# Tuning a minibinder against an actinomycete anti-sigma factor

The target was an anti-sigma regulatory factor (a Ser/Thr protein kinase) from Actinomycetes, possibly a single domain of the full protein. The site comprised a helix, an adjacent exposed β-strand and the loops around them. The binding calls below, like the structures, were computed predictions with no affinity measurements behind them.

Target sequence: MTTTGEGLWSTVTDLPIERSTVLSALRGHVQSALRVLSEDHRYDVLLVVTELVSNVLDHTTGDGRLRVLLSRVGCQVAVEVDDCSAQQPVYGESRLGGHRGRGMVMIDNITHAWGARPRAGGGKTVYALVWCAE

Starting 74-residue minibinder: MKLLIIEIDKEENSEESIKELIEKLKKKAEVKIEEDEEYVTLYIVYSPKKSREVMAILDESKLPIWINGVESIQ

Predicted structure:
């Protein structure tokens, strides 16, 4: 759950993730929404978005939703991905939020916090918090 | 420092495999263990420079574990 400090976050991207989703176009939308951030910070957020969305697209259906929230008080960014197809989770891998190997290293290295939680209607939400330097 | 919290279902995992995971993690991190009838919960504290090694241990285990979350702590 990334609703910490409600009213202190603005949703800057809220898009479906579907089988037809073109990842480069989705990244373009996010890049435009984050133009107020420094180039390095925006790039880090885009890496997180790419990883989390790619994990949903690699599932059998690719159904999900991307939300990107920007803090009103600073440069903190929350990335949330709903993975609705995980209503029937695949053994082992789905419990790690779809992250394994190099993906887990990248996410862990560039985020302040990350994790996964079940959704009330089924599936899971994977989240990451990306803070700017200083 | 980072805090990683995972849950391991005792019915899905042998006691031996859980012990092996804990021993591997202790080589790279500090591990606190809580256990009830159904789950073993690990609280794993590691420096960011050990991130690659900790994540590799999780990936290589292939155990059905749940990552509750990772967060930065002081």
């Amino acid at each position: 759950m990334t609703t910490t400090g409600e009213g202190l976050w603005s949703t800057v991207t809220d898009l479906p993730i579907e089988r037809s989703t073109v990842l480069s176009a989705l990244r373009g939308h996010v890049q435009s929404a984050l133009r107020v951030l420094s180039e390095d910070h925006r790039y880090d957020v885009l890496l997180v978005v790419t990883e989390l969305v790619s994990n949903v697209l690699d599932h059998t259906t690719g159904d999900g939703r991307l939300r990107v929230l920007l803090s009103r008080v600073g440069c903190q960014v929350a990335v949330e991905v709903d993975d609705c197809s995980a209503q029937q989770p695949v053994y082992g891998e789905s419990r790690l939020g779809g992250h394994r190997g190099r993906g887990m290293v990248m996410i862990d290295n560039i985020t302040h916090a990350w994790g996964a939680r079940p959704r009330a209607g089924g599936g899971k939400t994977v989240y990451a918090l990306v803070w700017c330097a200083e | 420092m980072k805090l990683l919290i995972i849950e391991i279902d005792k019915e899905e995992n042998s006691e031996e495999s859980i012990k092996e995971l804990i021993e591997k993690l202790k080589k790279k991190a500090e591990v606190k263990i809580e256990e009830d009838e159904e789950y073993v919960t690990l609280y794993i504290v590691y420096s960011p420079k050990k991130s690659r090694e900790v994540m590799a241990i999780l990936d290589e285990s292939k155990l059905p574990i749940w990552i509750n979350g990772v967060e930065s702590i002081q």

In the starting model, the binder's second helix lay against the target helix, with binder M55 resting on target M104, V105, D108 and W114. Binder K2, Y46 and S51 hydrogen-bonded to target D108, and K2 also formed a salt bridge with it. The binder's fourth strand paired with the target strand, backbone to backbone, at H112 and W114. Throughout, positions up to 74 are the binder's and higher numbers are the target's.

## Variant 1: Y to N at position 46, M to N at 55, V to L at 70

These swaps were computed to be unfavorable, and the variant could not be placed reliably on the target. Y46, in the third strand, had hydrogen-bonded to target D108, M55 had covered a largely nonpolar patch, and V70, in the fourth strand, had leaned on target W114. Short, polar asparagine plausibly lacked both the reach of tyrosine and the greasy surface of methionine. The starting design was kept.

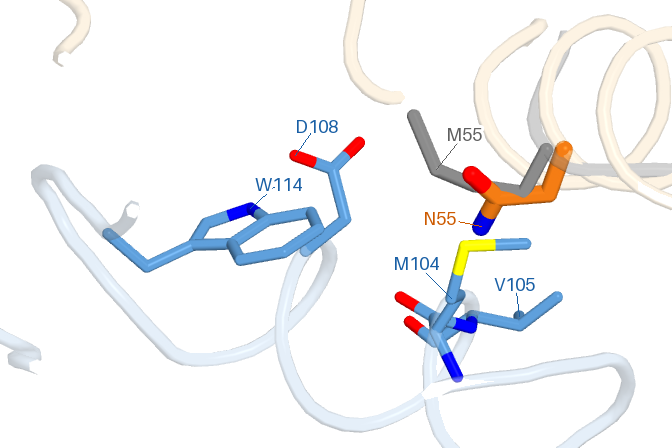
M to N at position 55 near target M104, V105, D108 and W114, with the variant laid onto the earlier pose (old side chain gray, new one orange, target residues blue). Here and below, any dashes link polar atoms that lie close in one sampled model; a bond that most other predictions lack is treated as absent in the text.

## Variant 2: E to P at position 12, I to V at 67

The pair was predicted to bind worse than the start and was dropped. Its pose was uncertain. E12 sat in a loop with no lasting contact, whereas I67, in the fourth strand, had nestled against target L96 and W114. Valine is one carbon smaller and may have filled that space less well, although proline could also have strained the loop.

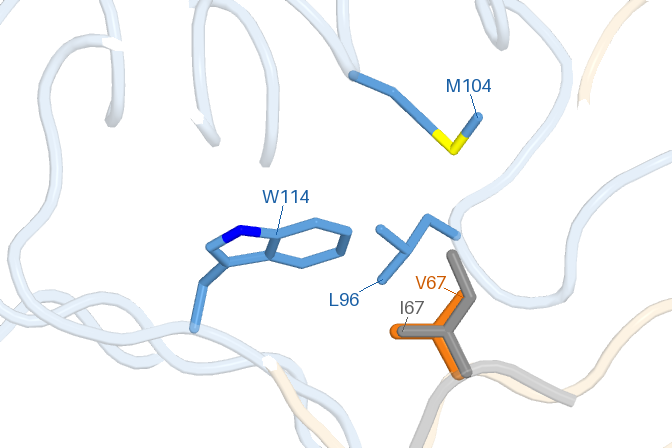
I to V at position 67, with target L96, M104 and W114.

## Variant 3: M to H at position 55, D to A at 59, W to F at 66

This variant ranked about level with the start, which remained the best design so far. The binder shifted on the target. H55 kept much of methionine's packing and hydrogen-bonded to target Y91 and D108. Further along that helix, A59 lost aspartate's hydrogen bond to the G101 backbone, while F66, in the fourth strand, left A116, R117 and P118 for V90. Binder I67 gained a backbone bond to P89, but the salt bridge from K2 to D108 disappeared. Gains and losses seemed to cancel.

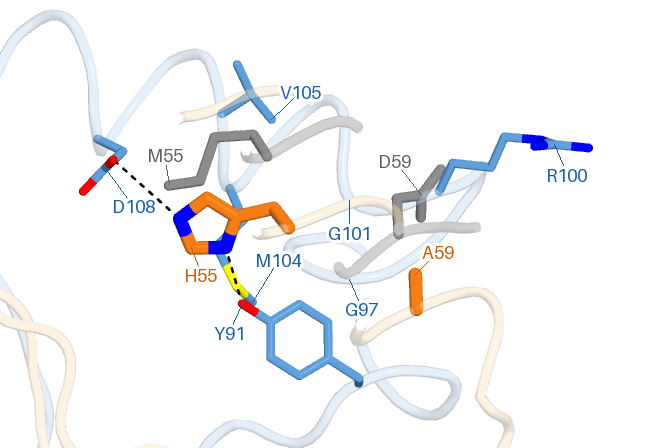
M to H at position 55 and D to A at 59, with target residues including Y91, G101, M104 and D108.

## Variant 4: D to E at position 59, N to D at 68, G to H at 69

Together these swaps were predicted to stabilize the complex, and all were carried forward. In the fourth strand, N68 and G69 had only grazed the target. Now the D68 backbone hydrogen-bonded to target A116 and Y127, and H69 both packed against Y127 and hydrogen-bonded to it. Binder W66 and I67 also gained bonds to the A116 backbone. The longer E59 lost the bond to G101, so the extended strand pairing seemed the likelier source of the gain.

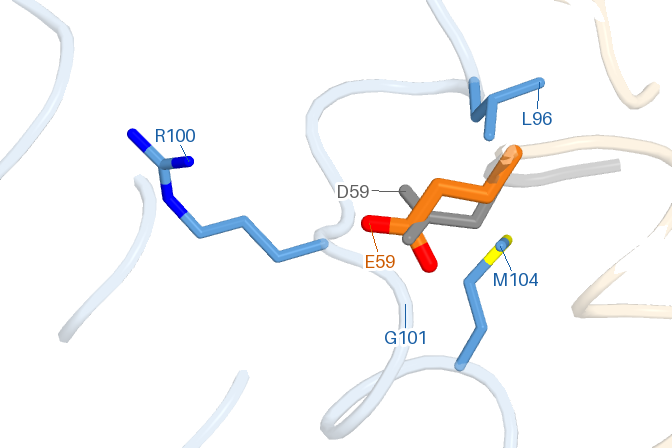
D to E at position 59, with target L96, R100, G101 and M104.

## Variant 5: E to V at position 12, E to N at 59, E to P at 71

The result was expected to be a much weaker binder than variant 4 and was discarded. No dependable pose emerged. E12 and E59 had contributed little contact, but E71 had rested on target A113 in the middle of the paired strand. Proline lacks a backbone NH and fits poorly within β-strands, so it may have distorted the pairing.

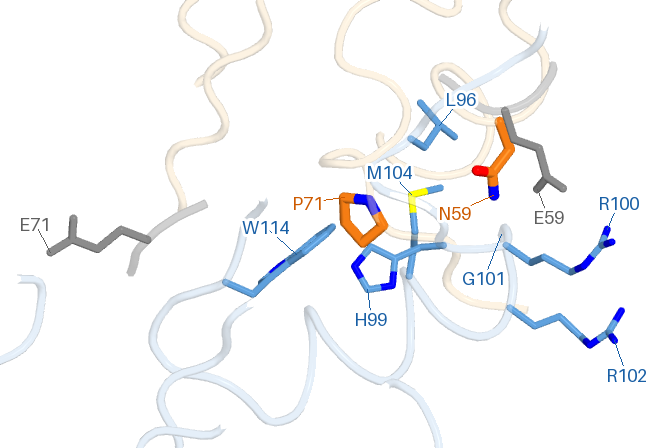
E to N at position 59 and E to P at 71, laid onto the earlier pose, with target residues including R100, G101, M104 and W114.

## Variant 6: I to L at position 65, E to S at 71

This combination ranked far lower than variant 4, again without a trustworthy pose, and was set aside. I65, in the loop before the fourth strand, had made no regular contact. Serine offered less side chain to lay against target A113 and removed a negative charge, but the contacts alone did not account for so large a drop.

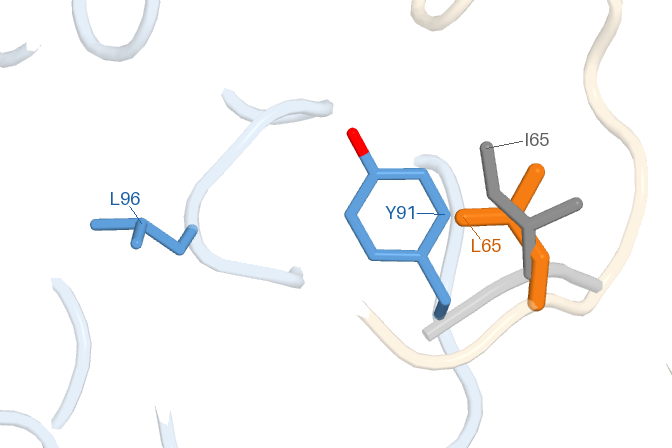
I to L at position 65, with target Y91 and L96.

## Variant 7: M to L at position 55, D to I at 68

Computed to be favorable, this pair gave the new best design so far. L55 still covered target M104, V105 and D108, though it no longer reached W114. I68 kept the backbone bond to Y127 and lost the one to A116. The gain therefore did not come from added contacts. Leucine suits helices and β-branched isoleucine suits strands, so the swaps may have steadied the binding surface.

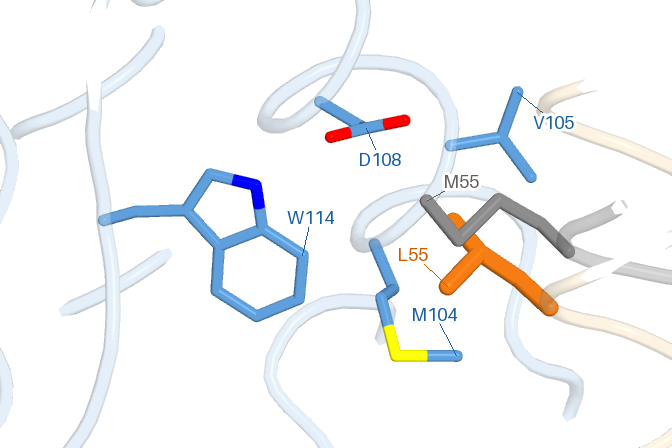
M to L at position 55, with target M104, V105, D108 and W114.

## Variant 8: I to V at position 44, A to S at 56, S to N at 72

The variant was predicted to bind better than variant 7 and replaced it. Neither position 44, in the third strand, nor position 56, in the second helix, held a contact before or after. N72 preserved the backbone pairing with target H112, trading serine's side-chain hydrogen bond for packing against that residue. Binder K2 also settled against D108. These modest changes did not reveal which swap mattered.

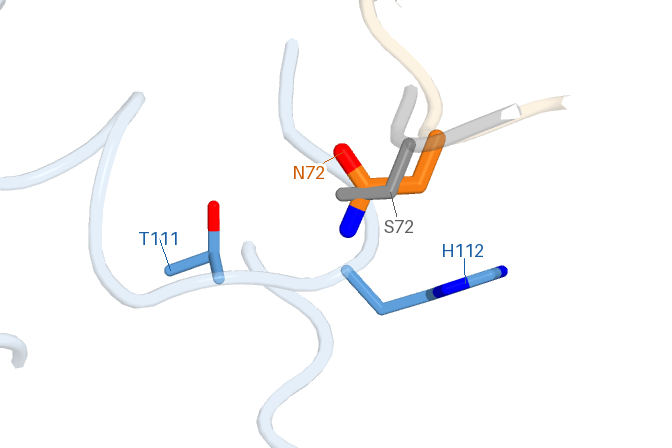
S to N at position 72, with target T111 and H112.

## Variant 9: L to M at position 63, I to F at 68, H to Y at 69

These swaps were predicted to destabilize the complex severely and were not kept. M63 lost a faint loop contact with target Y91. F68 spread over W114, G115 and A116, and Y69 touched A113 and Y127, but the hydrogen bonds to Y127 vanished from both positions. Binder W66 also came away from A116, R117 and K124. The added aromatic surface apparently could not make up for those losses.

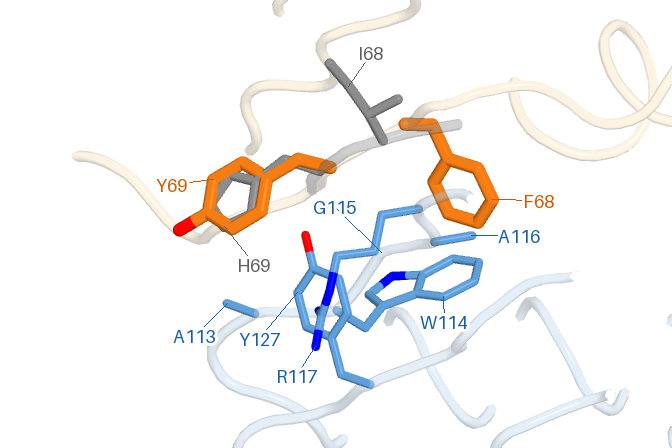
I to F at position 68 and H to Y at 69, with target residues including W114, G115, A116 and Y127.

## Variant 10: S to E at position 47, R to E at 52, P to K at 64

This set ranked lower, so variant 8 stood. R52, in the second helix, had been close to the like-charged target R102. Glutamate removed that repulsion and still packed on V105, which might have been expected to help. In the loops, position 47 stayed out of contact and position 64 still only brushed Y91. The interface did not explain the decline, though losing proline may have loosened its loop.

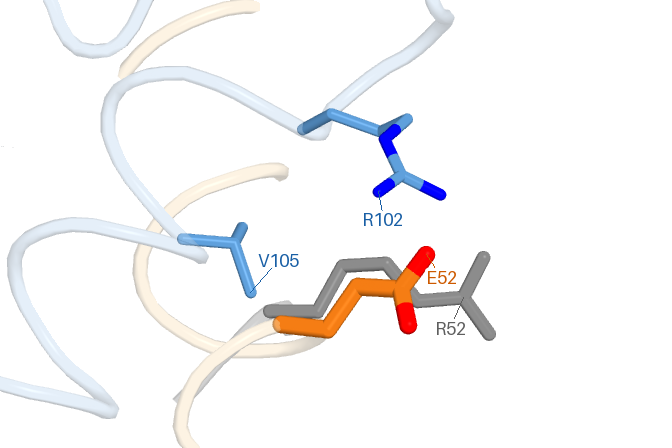
R to E at position 52, with target R102 and V105.

## Variant 11: I to F at position 65, H to I at 69, N to Y at 72

A far weaker binder was expected from these swaps, and none was retained. F65 reached target Y91, and Y72 kept asparagine's contacts with H112. I69, however, has no polar side-chain atoms and only skimmed Y127, where histidine had packed and hydrogen-bonded. Binder E71 also slipped off H112. As in variant 9, replacing H69 coincided with a steep fall, suggesting that its bond mattered.

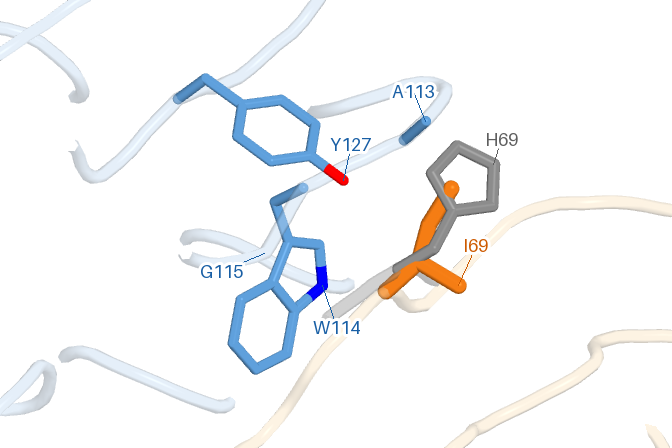
H to I at position 69, with target A113, W114, G115 and Y127.

## Variant 12: E to Q at position 59, W to M at 66, N to F at 72

The trio was computed to be strongly unfavorable and was dropped. Q59 moved from target E93 to G101 and M104, hydrogen-bonding to the G101 backbone, while F72 maintained the pairing with H112. The conspicuous loss was at position 66. Tryptophan's broad ring had spanned P89, A116, R117, P118 and K124, whereas slender methionine made only glancing contact with A116. Binder R52 also left V105.

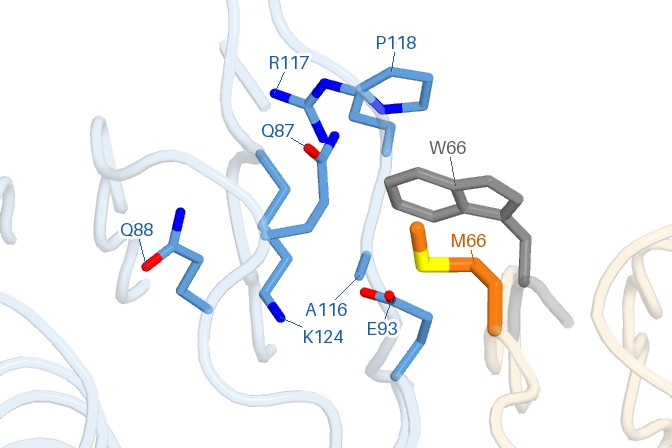
W to M at position 66, with target residues including A116, R117, P118 and K124.

## Variant 13: S to N at position 51, E to K at 71, N to R at 72

This variant was predicted to bind much worse, leaving variant 8 in place. Its position on the target could not be established. S51, in the second helix, had hydrogen-bonded to target D108, and E71 and N72 had lain along H112 and A113. Asparagine may have fitted poorly beside D108, or the long cationic side chains may have unsettled the end of the strand.

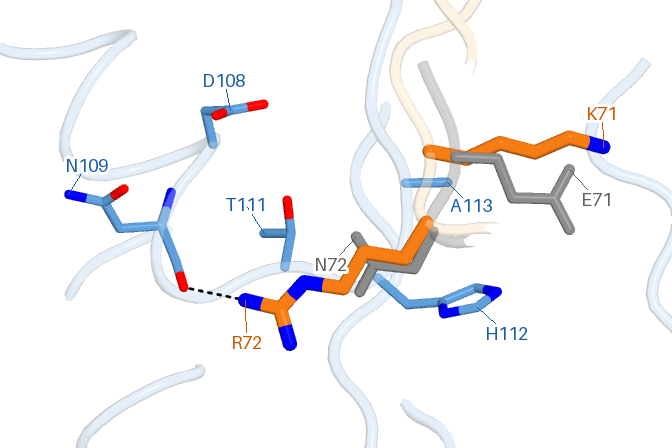
E to K at position 71 and N to R at 72, with target residues including T111, H112 and A113.

## Variant 14: I to M at position 65, I to V at 67, E to R at 71

These swaps ranked far below the best design so far and were discarded. M65 stayed clear of the target. V67 retained the contacts with target W114 and A116 and also touched L96, so poor packing there was not evident. R71 kept A113 but lost H112, and binder I68 and H69 loosened their hold on Y127. Every replacement of E71 had now accompanied a large drop, though always alongside other swaps.

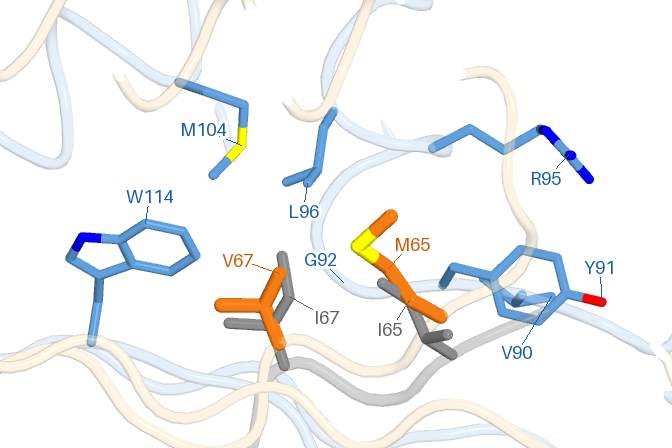
I to M at position 65 and I to V at 67, with target residues including Y91, L96 and W114.

## Variant 15: E to S at position 15, E to Q at 59, I to H at 68

The changes were predicted to destabilize the complex markedly and were not adopted. Position 15, in the first helix, remained away from the interface. Q59 exchanged target E93 for G98 and M104, and H68 kept the backbone bond to Y127. Such small differences left the outcome unexplained, although histidine favors strands less than isoleucine does.

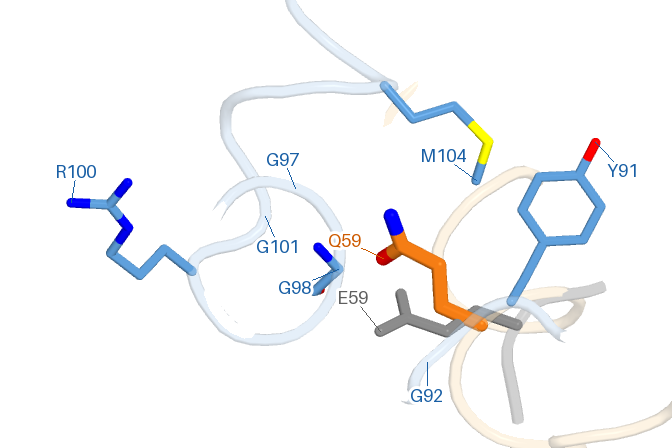
E to Q at position 59, with target residues including G98, G101 and M104.

## Variant 16: L to A at position 21, K to R at 49

This variant was expected to be a stronger binder than variant 8 and became the best design so far. Neither position 21, in the first helix, nor position 49, in a loop, engaged the target. Even so, binder I68 gained packing on target W114 and G115, while W66 moved from A116, R117 and K124 toward Q88. Any benefit was presumably indirect, through how the binder presented its fourth strand.

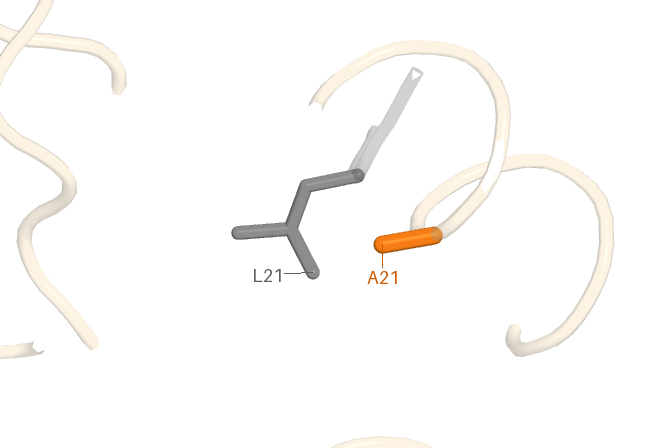
L to A at position 21, with no target residue close enough to be drawn.

## Variant 17: V to T at position 45, S to P at 47

The pair was computed to be highly unfavorable, and variant 16 was retained. These positions, in the third strand and the following loop, also lay out of contact. Binder W66 returned to target A116, R117 and K124, and I68 lost its packing on W114, G115 and A116. The swaps flanked Y46, and a polar threonine or rigid proline may have disturbed the fold there.

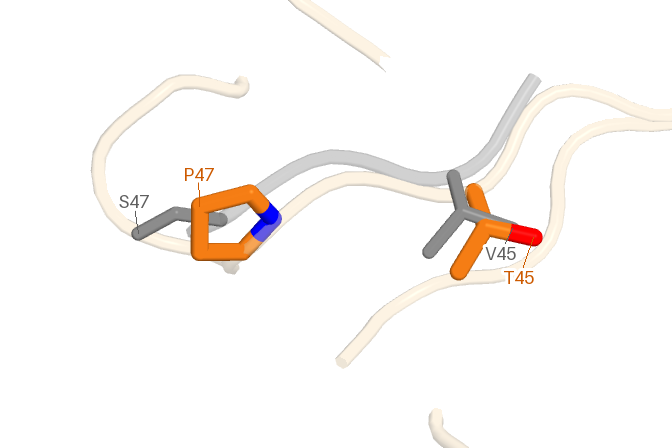
V to T at position 45 and S to P at 47, with no target residue near enough to show.

## Variant 18: E to K at position 16, E to Y at 59, K to G at 62

These swaps were predicted to bind better than variant 16 and were kept. E59 had only skirted the target's glycine-rich loop, but Y59 packed against Y91, G92, E93, R100 and G101. A flat aromatic ring suits the exposed backbone around glycines, and it removed a negative charge near E93. K16, in the first helix, made no contact, and G62 gave up a faint loop contact with E93. Tyrosine was the likeliest contributor, though it was not tested alone.

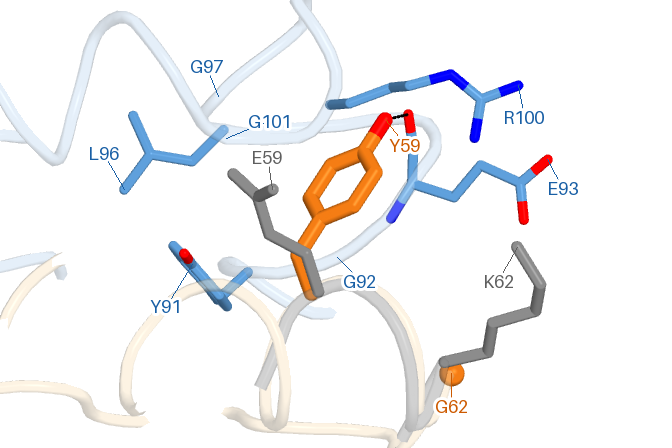
E to Y at position 59 and K to G at 62, with target residues including Y91, G92, E93, R100 and G101.

## The final design

Variant 18 was the overall best, combining the swaps retained from variants 4, 7, 8 and 16 with its own. It was predicted to bind far better than the start, with a confidently modelled interface.

Final sequence: MKLLIIEIDKEENSEKSIKEAIEKLKKKAEVKIEEDEEYVTLYVVYSPRKSREVLSILYESGLPIWIIHVENIQ

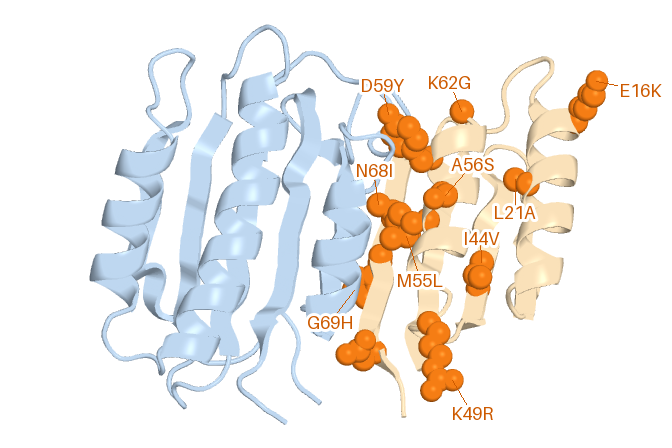
The whole final complex, with the target pale blue, the binder pale orange and the side chains that differ from the start as orange spheres.

## What this target wants from a binder

The predictions favored a binder strand paired along target H112, W114 and A116, through the backbones of N72, V70 and I68. They favored β-branched nonpolar side chains at 68 and 70 against W114, histidine at 69 to bond with Y127, glutamate at 71, and serine or asparagine at 72.

Against the target helix, the preferred arrangement was K2, Y46 and S51 donating hydrogen bonds to D108, with leucine at 55 covering V105 and W114. Against the loops, it was a broad aromatic at 66 along Q87 to P89 and tyrosine at 59. Binder L58, Y59, I65 and I68 together surrounded target Y91.

Variants were predicted to bind worse when they replaced I65, I67, H69 or E71, put an aromatic or arginine at 72, methionine at 66, or asparagine or glutamine at 59, or altered the residues around Y46. Because the swaps came in groups, these were cautions about combinations, with no single residue shown to be responsible. Added contacts alone did not ensure a higher rank, and swaps away from the interface moved the predictions in both directions.